Designing a minibinder against a NERD domain-containing protein

The target is a NERD domain-containing protein from Acidihalobacter ferrooxydans.

Target sequence: MTGATFVAALSAALALRIQSYYLVLFAIACAAFAWKHYRSYRVRVFGKRLEKRAQKALKRAFKRSRFRVQCNVPCPSGGDIDALLVSANHRCAIEIKSWHGLRPGKGGLVKLNGQPLNKDPAAQTRREASSIGARAVLWMPLSKREKAFVYQGVLVIMGRERFLKRIIERSLS

Starting binder: QRYRVDLSDLAKVWPIAGQPSPYFPPDATIEVIVPGASEASDDDSELNELARESEEDGLGDED

Predicted starting complex, target first:
Amino acid sequence: MTGATFVAALSAALALRIQSYYLVLFAIACAAFAWKHYRSYRVRVFGKRLEKRAQKALKRAFKRSRFRVQCNVPCPSGGDIDALLVSANHRCAIEIKSWHGLRPGKGGLVKLNGQPLNKDPAAQTRREASSIGARAVLWMPLSKREKAFVYQGVLVIMGRERFLKRIIERSLS
Amino acid sequence: QRYRVDLSDLAKVWPIAGQPSPYFPPDATIEVIVPGASEASDDDSELNELARESEEDGLGDED
């Protein structure tokens, strides 16, 4: 009966090794899930910090301007407009993003690092602006480069608040 | 298609949201020519701090 005991021992060793592999895979999956949640949380917190600081920078930059700055303006289509510039004749709804830049790509806008966007920010920005009769602006104040372009009716501005102010005041006299 | 406009013409190609632009197709990308380099980058605003933090942690390029 030595053959039967050998087969039993080998089967048990294989079962233990397989179970160990599954436990390792499960631990890796749990770690990846925890990291994804932690990363998502940090991204959201950073985005809110940026939004608040960018709004403050806008208010400072437009302090003596013909444009007034209103922040977190409720939108009839739902959600909030990050910042609204209002003058006697013009309204601009600004969406503030933490991205370091965008460029036109083959299928739409892409980040400068080549990473695709999950959603079309131009479409959302247009919907929010349209609901209040405003021109749409997508603003990236953390970009190291000063660049601006119009994409599907949205003015995309990469650069600091003084660059944005220069564009707005010179274009909407 | 890519086009270029000066700031004086920007309002012609950047209408109130939801209104059609009569000058360019809707899928066109229109570069805006903004004269003058950014010389005033000495602003010590809290945004400079956030920009540095974003580069260190990679947070700014997430959705």
């Amino acid at each position: 009966m030595t053959g039967a005991t050998f087969v039993a021992a080998l089967s048990a060793a294989l079962a233990l090794r397989i179970q160990s592999y599954y436990l390792v895979l499960f631990a890796i999956a749990c770690a990846a899930f925890a990291w994804k949640h932690y990363r998502s949380y940090r991204v959201r917190v950073f985005g809110k910090r940026l939004e608040k600081r960018a709004q403050k920078a806008l208010k400072r930059a437009f302090k003596r301007s013909r444009f007034r700055v209103q922040c977190n303006v409720p939108c009839p289509s739902g959600g909030d407009i990050d910042a609204l510039l209002v003058s006697a004749n013009h309204r601009c709804a600004i969406e503030i993003k933490s991205w370091h830049g965008l460029r036109p790509g083959k299928g739409g806008l892409v980040k400068l690092n080549g990473q695709p966007l999950n959603k079309d920010p131009a479409a959302q920005t247009r919907r929010e602006a349209s609901s209040i009769g405003a021109r749409a602006v997508l603003w990236m104040p953390l970009s190291k480069r000063e660049k601006a372009f119009v994409y599907q009716g949205v003015l995309v501005i990469m650069g600091r608040e003084r660059f944005l102010k220069r564009i707005i005041e010179r274009s909407l006299s | 298609q890519r086009y270029r406009v000066d700031l004086s013409d920007l309002a012609k190609v950047w209408p109130i949201a939801g209104q059609p632009s009569p000058y360019f197709p809707p899928d066109a990308t229109i570069e805006v020519i903004v004269p003058g380099a950014s010389e005033a980058s000495d602003d010590d605003s809290e945004l400079n701090e956030l920009a540095r933090e974003s580069e260190e942690d990679g947070l700014g390029d997430e959705d």

Nothing here is measured: every structure and every effect on binding is a computed prediction.

What does A51→V/D57→P/E62→K do to the starting design's binding?

Result: The predicted effect is neutral. Binder D57 gives up its salt bridge to target R42, and K62 replaces a salt bridge to target R39 with a positive charge beside that arginine. V51 only grazes the target. These losses are tolerated, which suggests that neither charge pair is essential. The starting design remains the current lead.

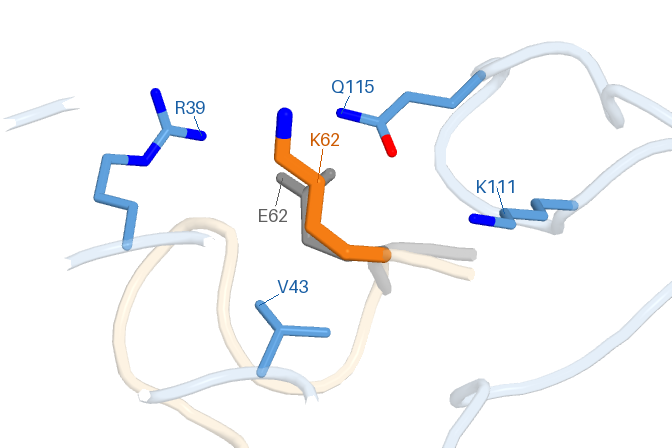
E62→K near target R39, V43, K111 and Q115, with the old side chain gray, the new one orange and target residues blue. The close-ups each come from a single predicted structure, whose polar contacts are dashed; the text counts only contacts that most of the models share.

Which binds more strongly, A17→G/A28→L/D57→I or the current lead?

Result: Neither; they look equivalent in the prediction. Glycine at binder position 17 loses alanine's packing against target R126, A129 and S130 but keeps the backbone hydrogen bond to A134, perhaps the more important contact. Binder I57 trades a salt bridge for contact with target F46, while L28 stays peripheral.

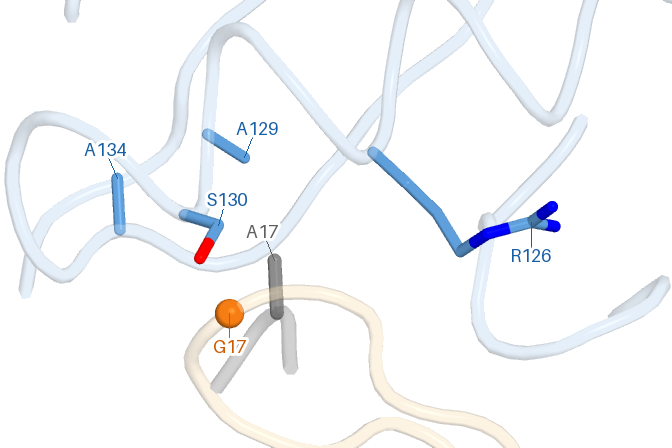
A17→G with target R126, A129, S130 and A134.

What does R2→F/I16→L/D57→Y do to affinity?

Result: It leaves predicted affinity about the same. Binder F2 finds target P104, L16 shifts from target G133 to A134, and Y57 lies against target R42 instead of pairing with its charge. The new nonpolar contacts bring no net gain.

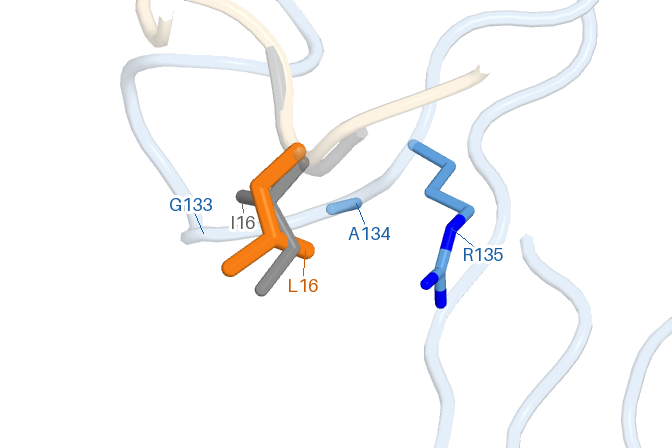
I16→L with target G133, A134 and R135.

What is the effect of R2→F/I16→E/D61→Y?

Result: Neutral, as modelled. Binder F2 again meets target P104, and E16 rests against target R135. In the binder's tail, Y61 exchanges hydrogen bonds to target H100 and K111 for packing on H100 and N113. That patch seems to accept either polar or aromatic contact.

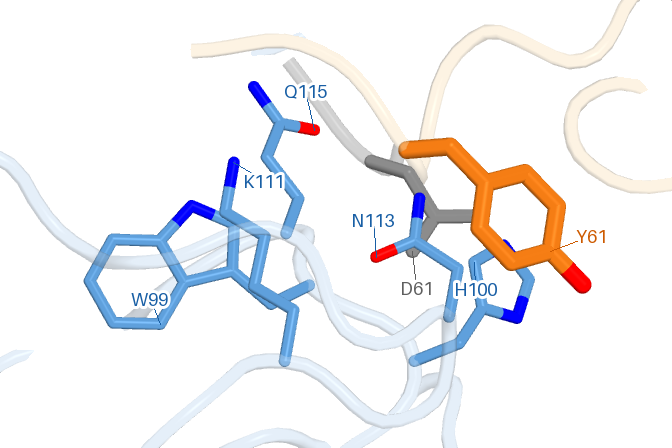
D61→Y with target W99, H100, K111, N113 and Q115.

How does A37→S/N48→D/E62→L rank against the current lead?

Result: The two are predicted to be level. Binder D48 turns a hydrogen bond with target R160 into a salt bridge, while L62 loses the bridge to target R39 but still touches V43. S37 hardly engages. The gain and loss may cancel, or both may be small, as exposed charge pairs often are.

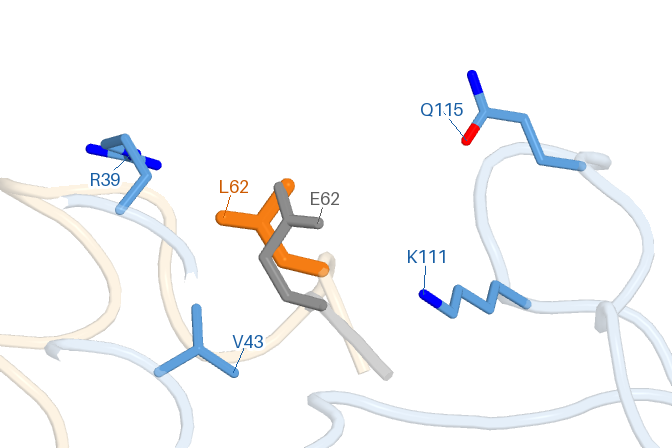
E62→L with target R39, V43, K111 and Q115.

Does S45→D/E46→A/L59→M change affinity?

Result: Expected affinity holds steady. In the loop before the binder's second helix, D45 gains a salt bridge to target R160 as A46 loses one to target K56. Binder M59 still covers target R42 and F46, though no longer V43, so another long hydrophobic side chain appears able to stand in for leucine.

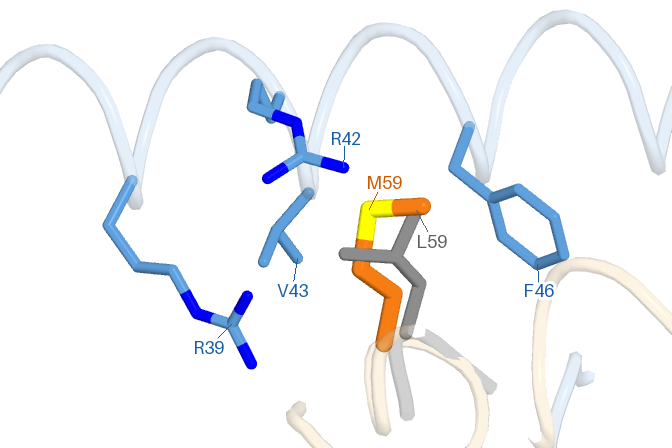
L59→M with target R39, R42, V43 and F46.

What effect does L10→M/V13→E/A28→K have on binding?

Result: A negative one, by prediction, and the current lead stays. In the binder's first helix, M10 keeps leucine's contacts with target L155 and S171 and adds V150, but nearby binder W14 loses target I168. Binder E13 and K28 put charges at the fringe of hydrophobic target V150. Either disturbed packing or those charges could be responsible.

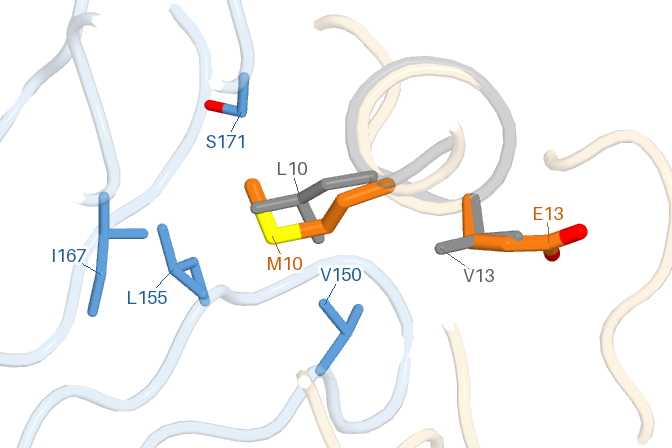
L10→M and V13→E with target V150, L155, I167 and S171.

Which is stronger, S38→G/E39→I/E46→D or the current lead?

Result: The variant is predicted to be stronger and becomes the current lead. Binder G38 adds a backbone-to-backbone hydrogen bond with target E146, possibly because glycine lets the loop bend more freely. Binder I39 brushes target K144 to E146, and D46 takes target R60 as its salt-bridge partner in place of K56. Binder D44 also pairs with target R162. The whole loop seems to sit better, though no single substitution can be credited.

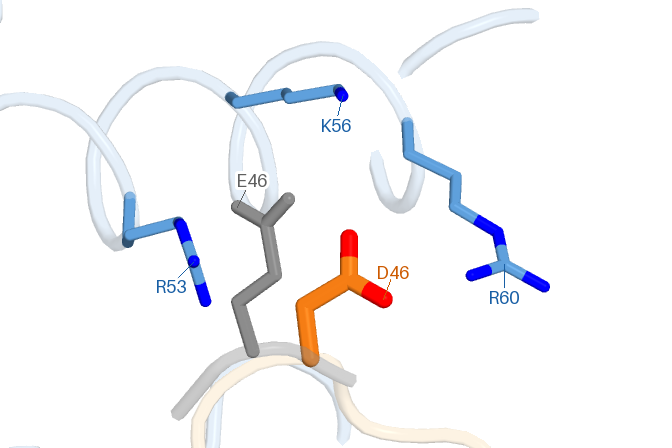
E46→D with target R53, K56 and R60.

What happens to affinity with I16→H/G18→A/A51→G?

Result: Predicted affinity falls. Binder H16 moves onto target A134 and R135, and A18 reaches target R126, but G51 loses alanine's packing on target L142. Glycine also tends to destabilize helices, so position 51, in the binder's second helix, is a plausible cause. Removing the flexible loop glycine at 18 could contribute too.

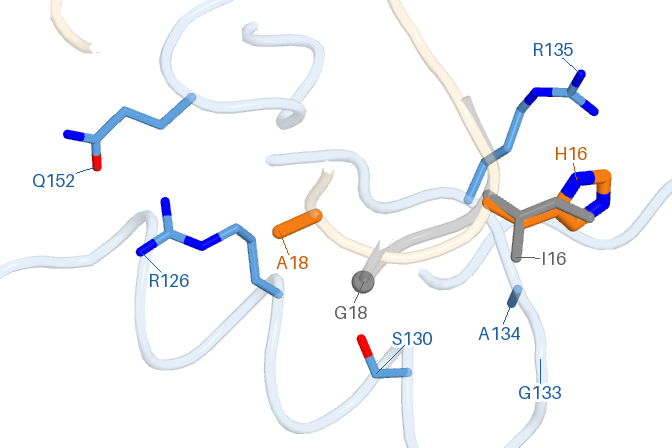
I16→H and G18→A with target R126, S130, G133, A134, R135 and Q152.

What is the effect of L50→A/D57→G/L59→R?

Result: Negative, in the model. Binder L50 lies across target F46, R49, L50 and R53, and alanine is too short to cover that surface. Binder R59 abandons leucine's packing on target R42, V43 and F46, while G57 loses its bonds to target R39 and R42. Since other designs tolerate losing the D57 salt bridge, the two leucines are the likelier explanation.

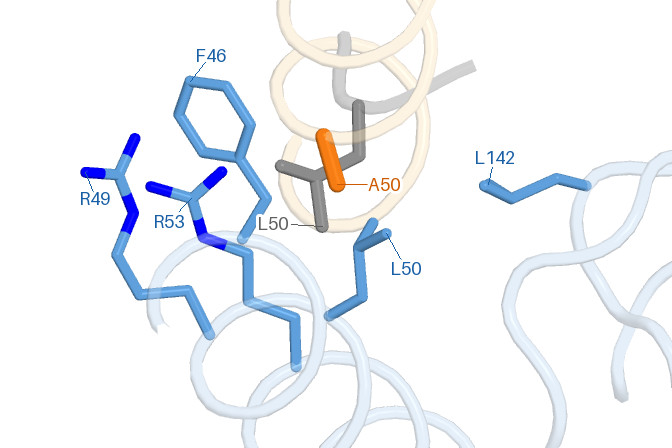
Binder L50→A with target F46, R49, L50, R53 and L142.

How does L10→W/V13→L/L59→S compare with the current lead?

Result: The current lead is predicted to bind far more strongly. Binder W10 touches target V150, L155 and S171, but binder T29 comes off target F149, hinting that the bulky ring displaces its surroundings. Binder L13 and S59 make no lasting contact, so the tail also loses its hydrophobic hold on target F46. Both regions may share the blame.

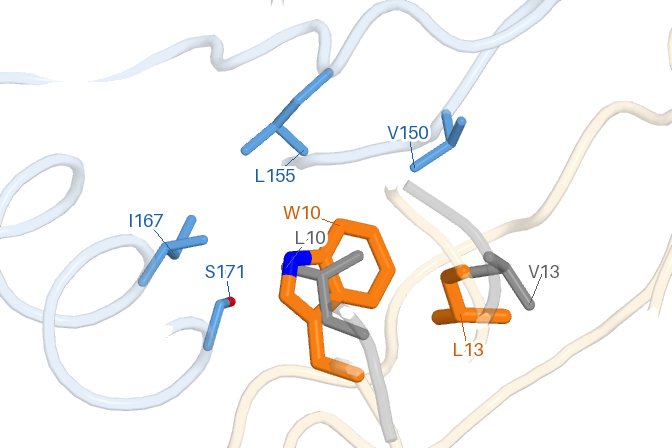
L10→W and V13→L with target V150, L155, I167 and S171.

What does L10→W/D44→F/E55→D do to affinity?

Result: It sharply reduces predicted affinity. Binder F44 loses the salt bridge to target R162, while D55 keeps the one to target K144. W10 makes the same contacts as before, and binder T29 again leaves target F149. With binder L59 intact this time, suspicion of tryptophan at 10 grows, although it is never tried alone.

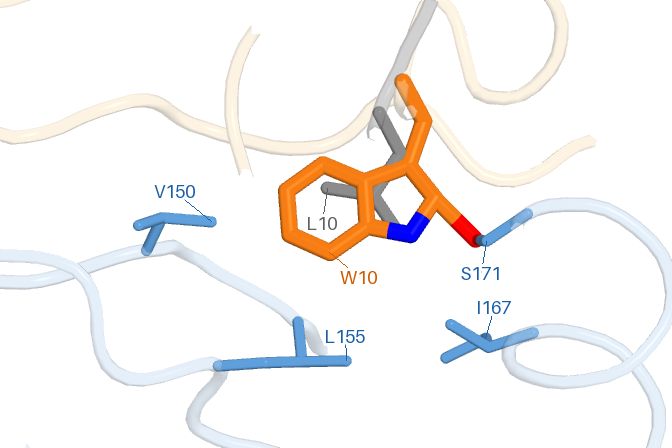
L10→W with target V150, L155, I167 and S171.

How does V32→Y/E53→Y/D63→L affect binding?

Result: The predicted effect is strongly negative, and the model cannot place the binder with confidence, so there are no new contacts to read. In the current lead, binder V32 sits in a strand against target A148 and F149, binder E53 packs on target F46 and pairs with R49, and binder D63 is marginal. Tyrosine may be too large for the strand pairing, but that is conjecture.

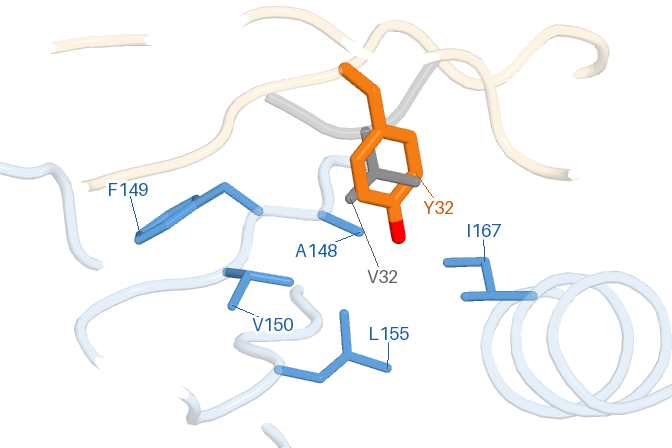
V32→Y with target A148, F149, V150, L155 and I167.

Which ranks higher, I16→A/I30→L/D44→N or the current lead?

Result: Neither; predicted binding is similar. Binder L30 preserves both the backbone hydrogen bond and the packing with target V150. Binder A16 makes only glancing contact, and N44 drops the salt bridge to target R162. Neither a large side chain at 16 nor a charge at 44 seems necessary.

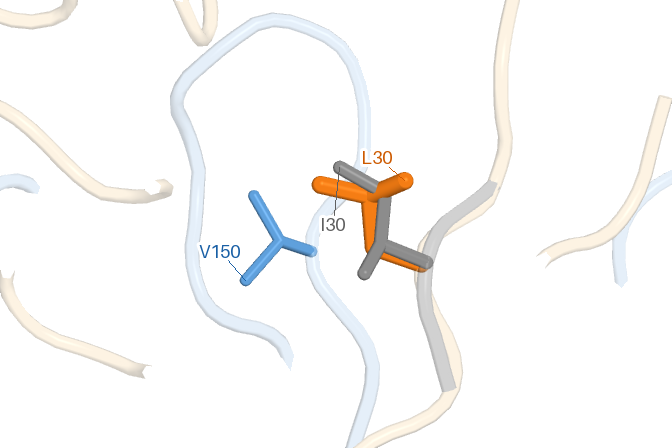
I30→L with target V150.

Does A40→V/E55→R/D57→T alter affinity?

Result: It raises predicted affinity, and this design becomes the current lead. Binder V40 keeps its backbone bond and packing with target K144 and now reaches R160. Binder R55 gives up a salt bridge to target K144, and T57 one to target R42, while binder L47 and L59 gain contact with target R160 and R39, respectively. Better packing may outweigh the lost charge pairs, though the three substitutions cannot be separated.

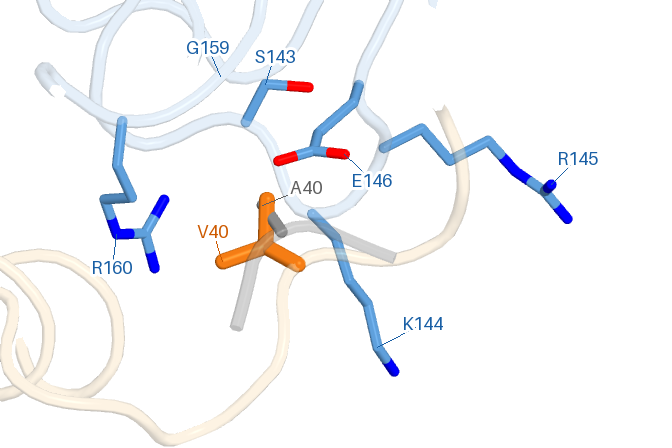
A40→V with target S143, K144, R145, E146, G159 and R160.

What is the effect of I16→V/I30→E/D63→E?

Result: Negative, according to the prediction. Binder V16 touches target G133 and A134, and E63 only skims the surface. Binder E30 keeps the backbone bond to target V150 but brings a charge beside that hydrophobic residue, where leucine is tolerated. This is a plausible cost, though the contacts change too little to explain the drop.

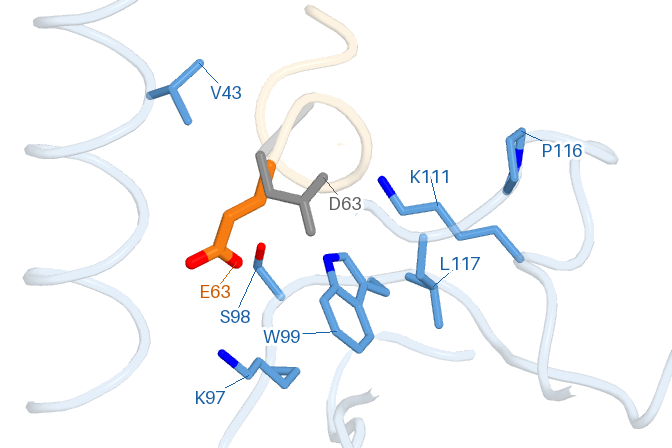
D63→E with target V43, K97, S98, W99, K111, P116 and L117.

How does L10→K/D44→N/S54→A rank against the current lead?

Result: The current lead is far stronger in the prediction. Binder K10 leaves target L155 and turns toward L172 and the backbone of S173. Binder A54 loses serine's hydrogen bond to target H100, and N44 loses contact altogether. D44→N is tolerated in an earlier design, which points toward the loss of leucine at 10, perhaps compounded by the missing hydroxyl at 54.

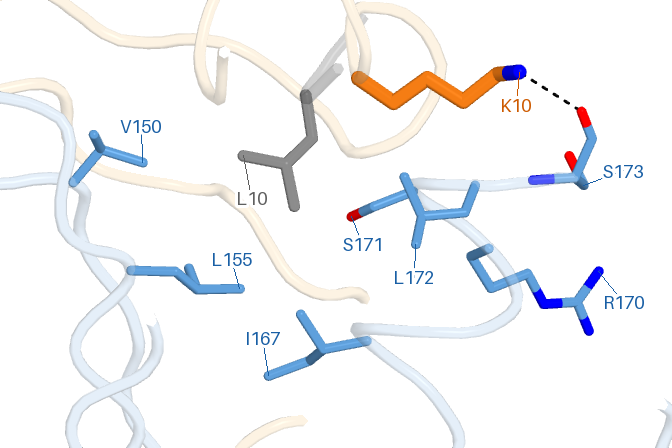
L10→K with target V150, L155, I167, R170, S171, L172 and S173.

What does S8→D/I16→L/S21→N do to affinity?

Result: Predicted affinity stays about where it is. Binder D8 gains a salt bridge to target R170, while binder D44 loses its bridge to target R162. L16 again shifts to target A134, and N21 stays clear of the interface. The current lead is unchanged.

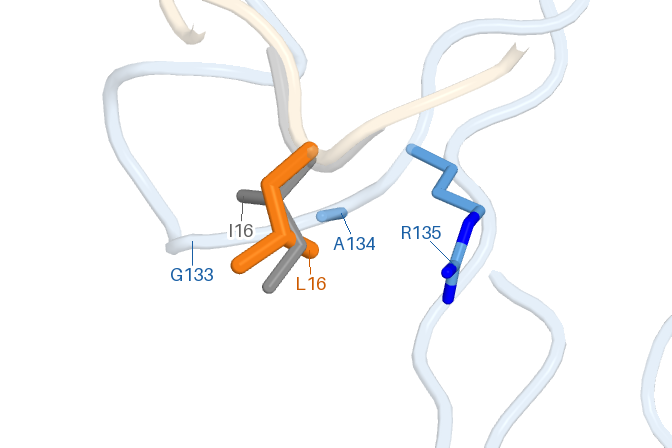
I16→L with target G133, A134 and R135.

The best design overall carries S38→G/E39→I/E46→D and A40→V/E55→R/D57→T. It is predicted to bind far better than the starting design, with a confidently modelled interface.

Final binder: QRYRVDLSDLAKVWPIAGQPSPYFPPDATIEVIVPGAGIVSDDDSDLNELARESRETGLGDED

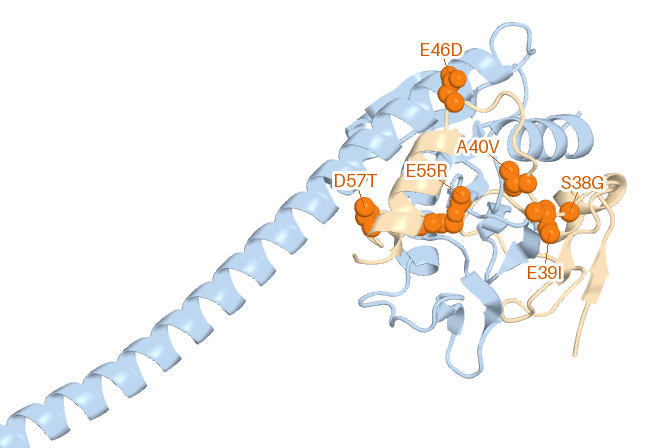
The final complex, with the target pale blue, the binder pale orange and side chains that differ from the start as orange spheres.

The predictions favor a binder that holds this arginine-rich target through well-fitted hydrophobic side chains and backbone hydrogen bonds. Binder L7 and L10 cover target I167 and L155. Leucine looks best at 10, since every design with methionine, tryptophan or lysine there fares worse. Binder W14 sits among target C92, V137, L155, I168 and L172, and looks like an anchor, though it is never substituted. The binder strand pairs with target A148 and V150, favoring isoleucine or leucine at 30 and valine at 32.

Further along, the favored binder loop has G38 and V40 bonded to the backbone of target E146 and K144, with D46 facing R60. Around target F46, the predictions favor leucine at binder position 50, leucine or methionine at 59, and retaining E53 and S54. Binder positions 16, 57, 61 and 62 accept varied chemistry, and individual salt bridges often appear dispensable. The changes to avoid, each inferred from combined substitutions, are extra bulk at binder positions 10 and 32, charge at 10, 13 and 30, glycine at 51, and small or polar replacements for the leucines at 50 and 59.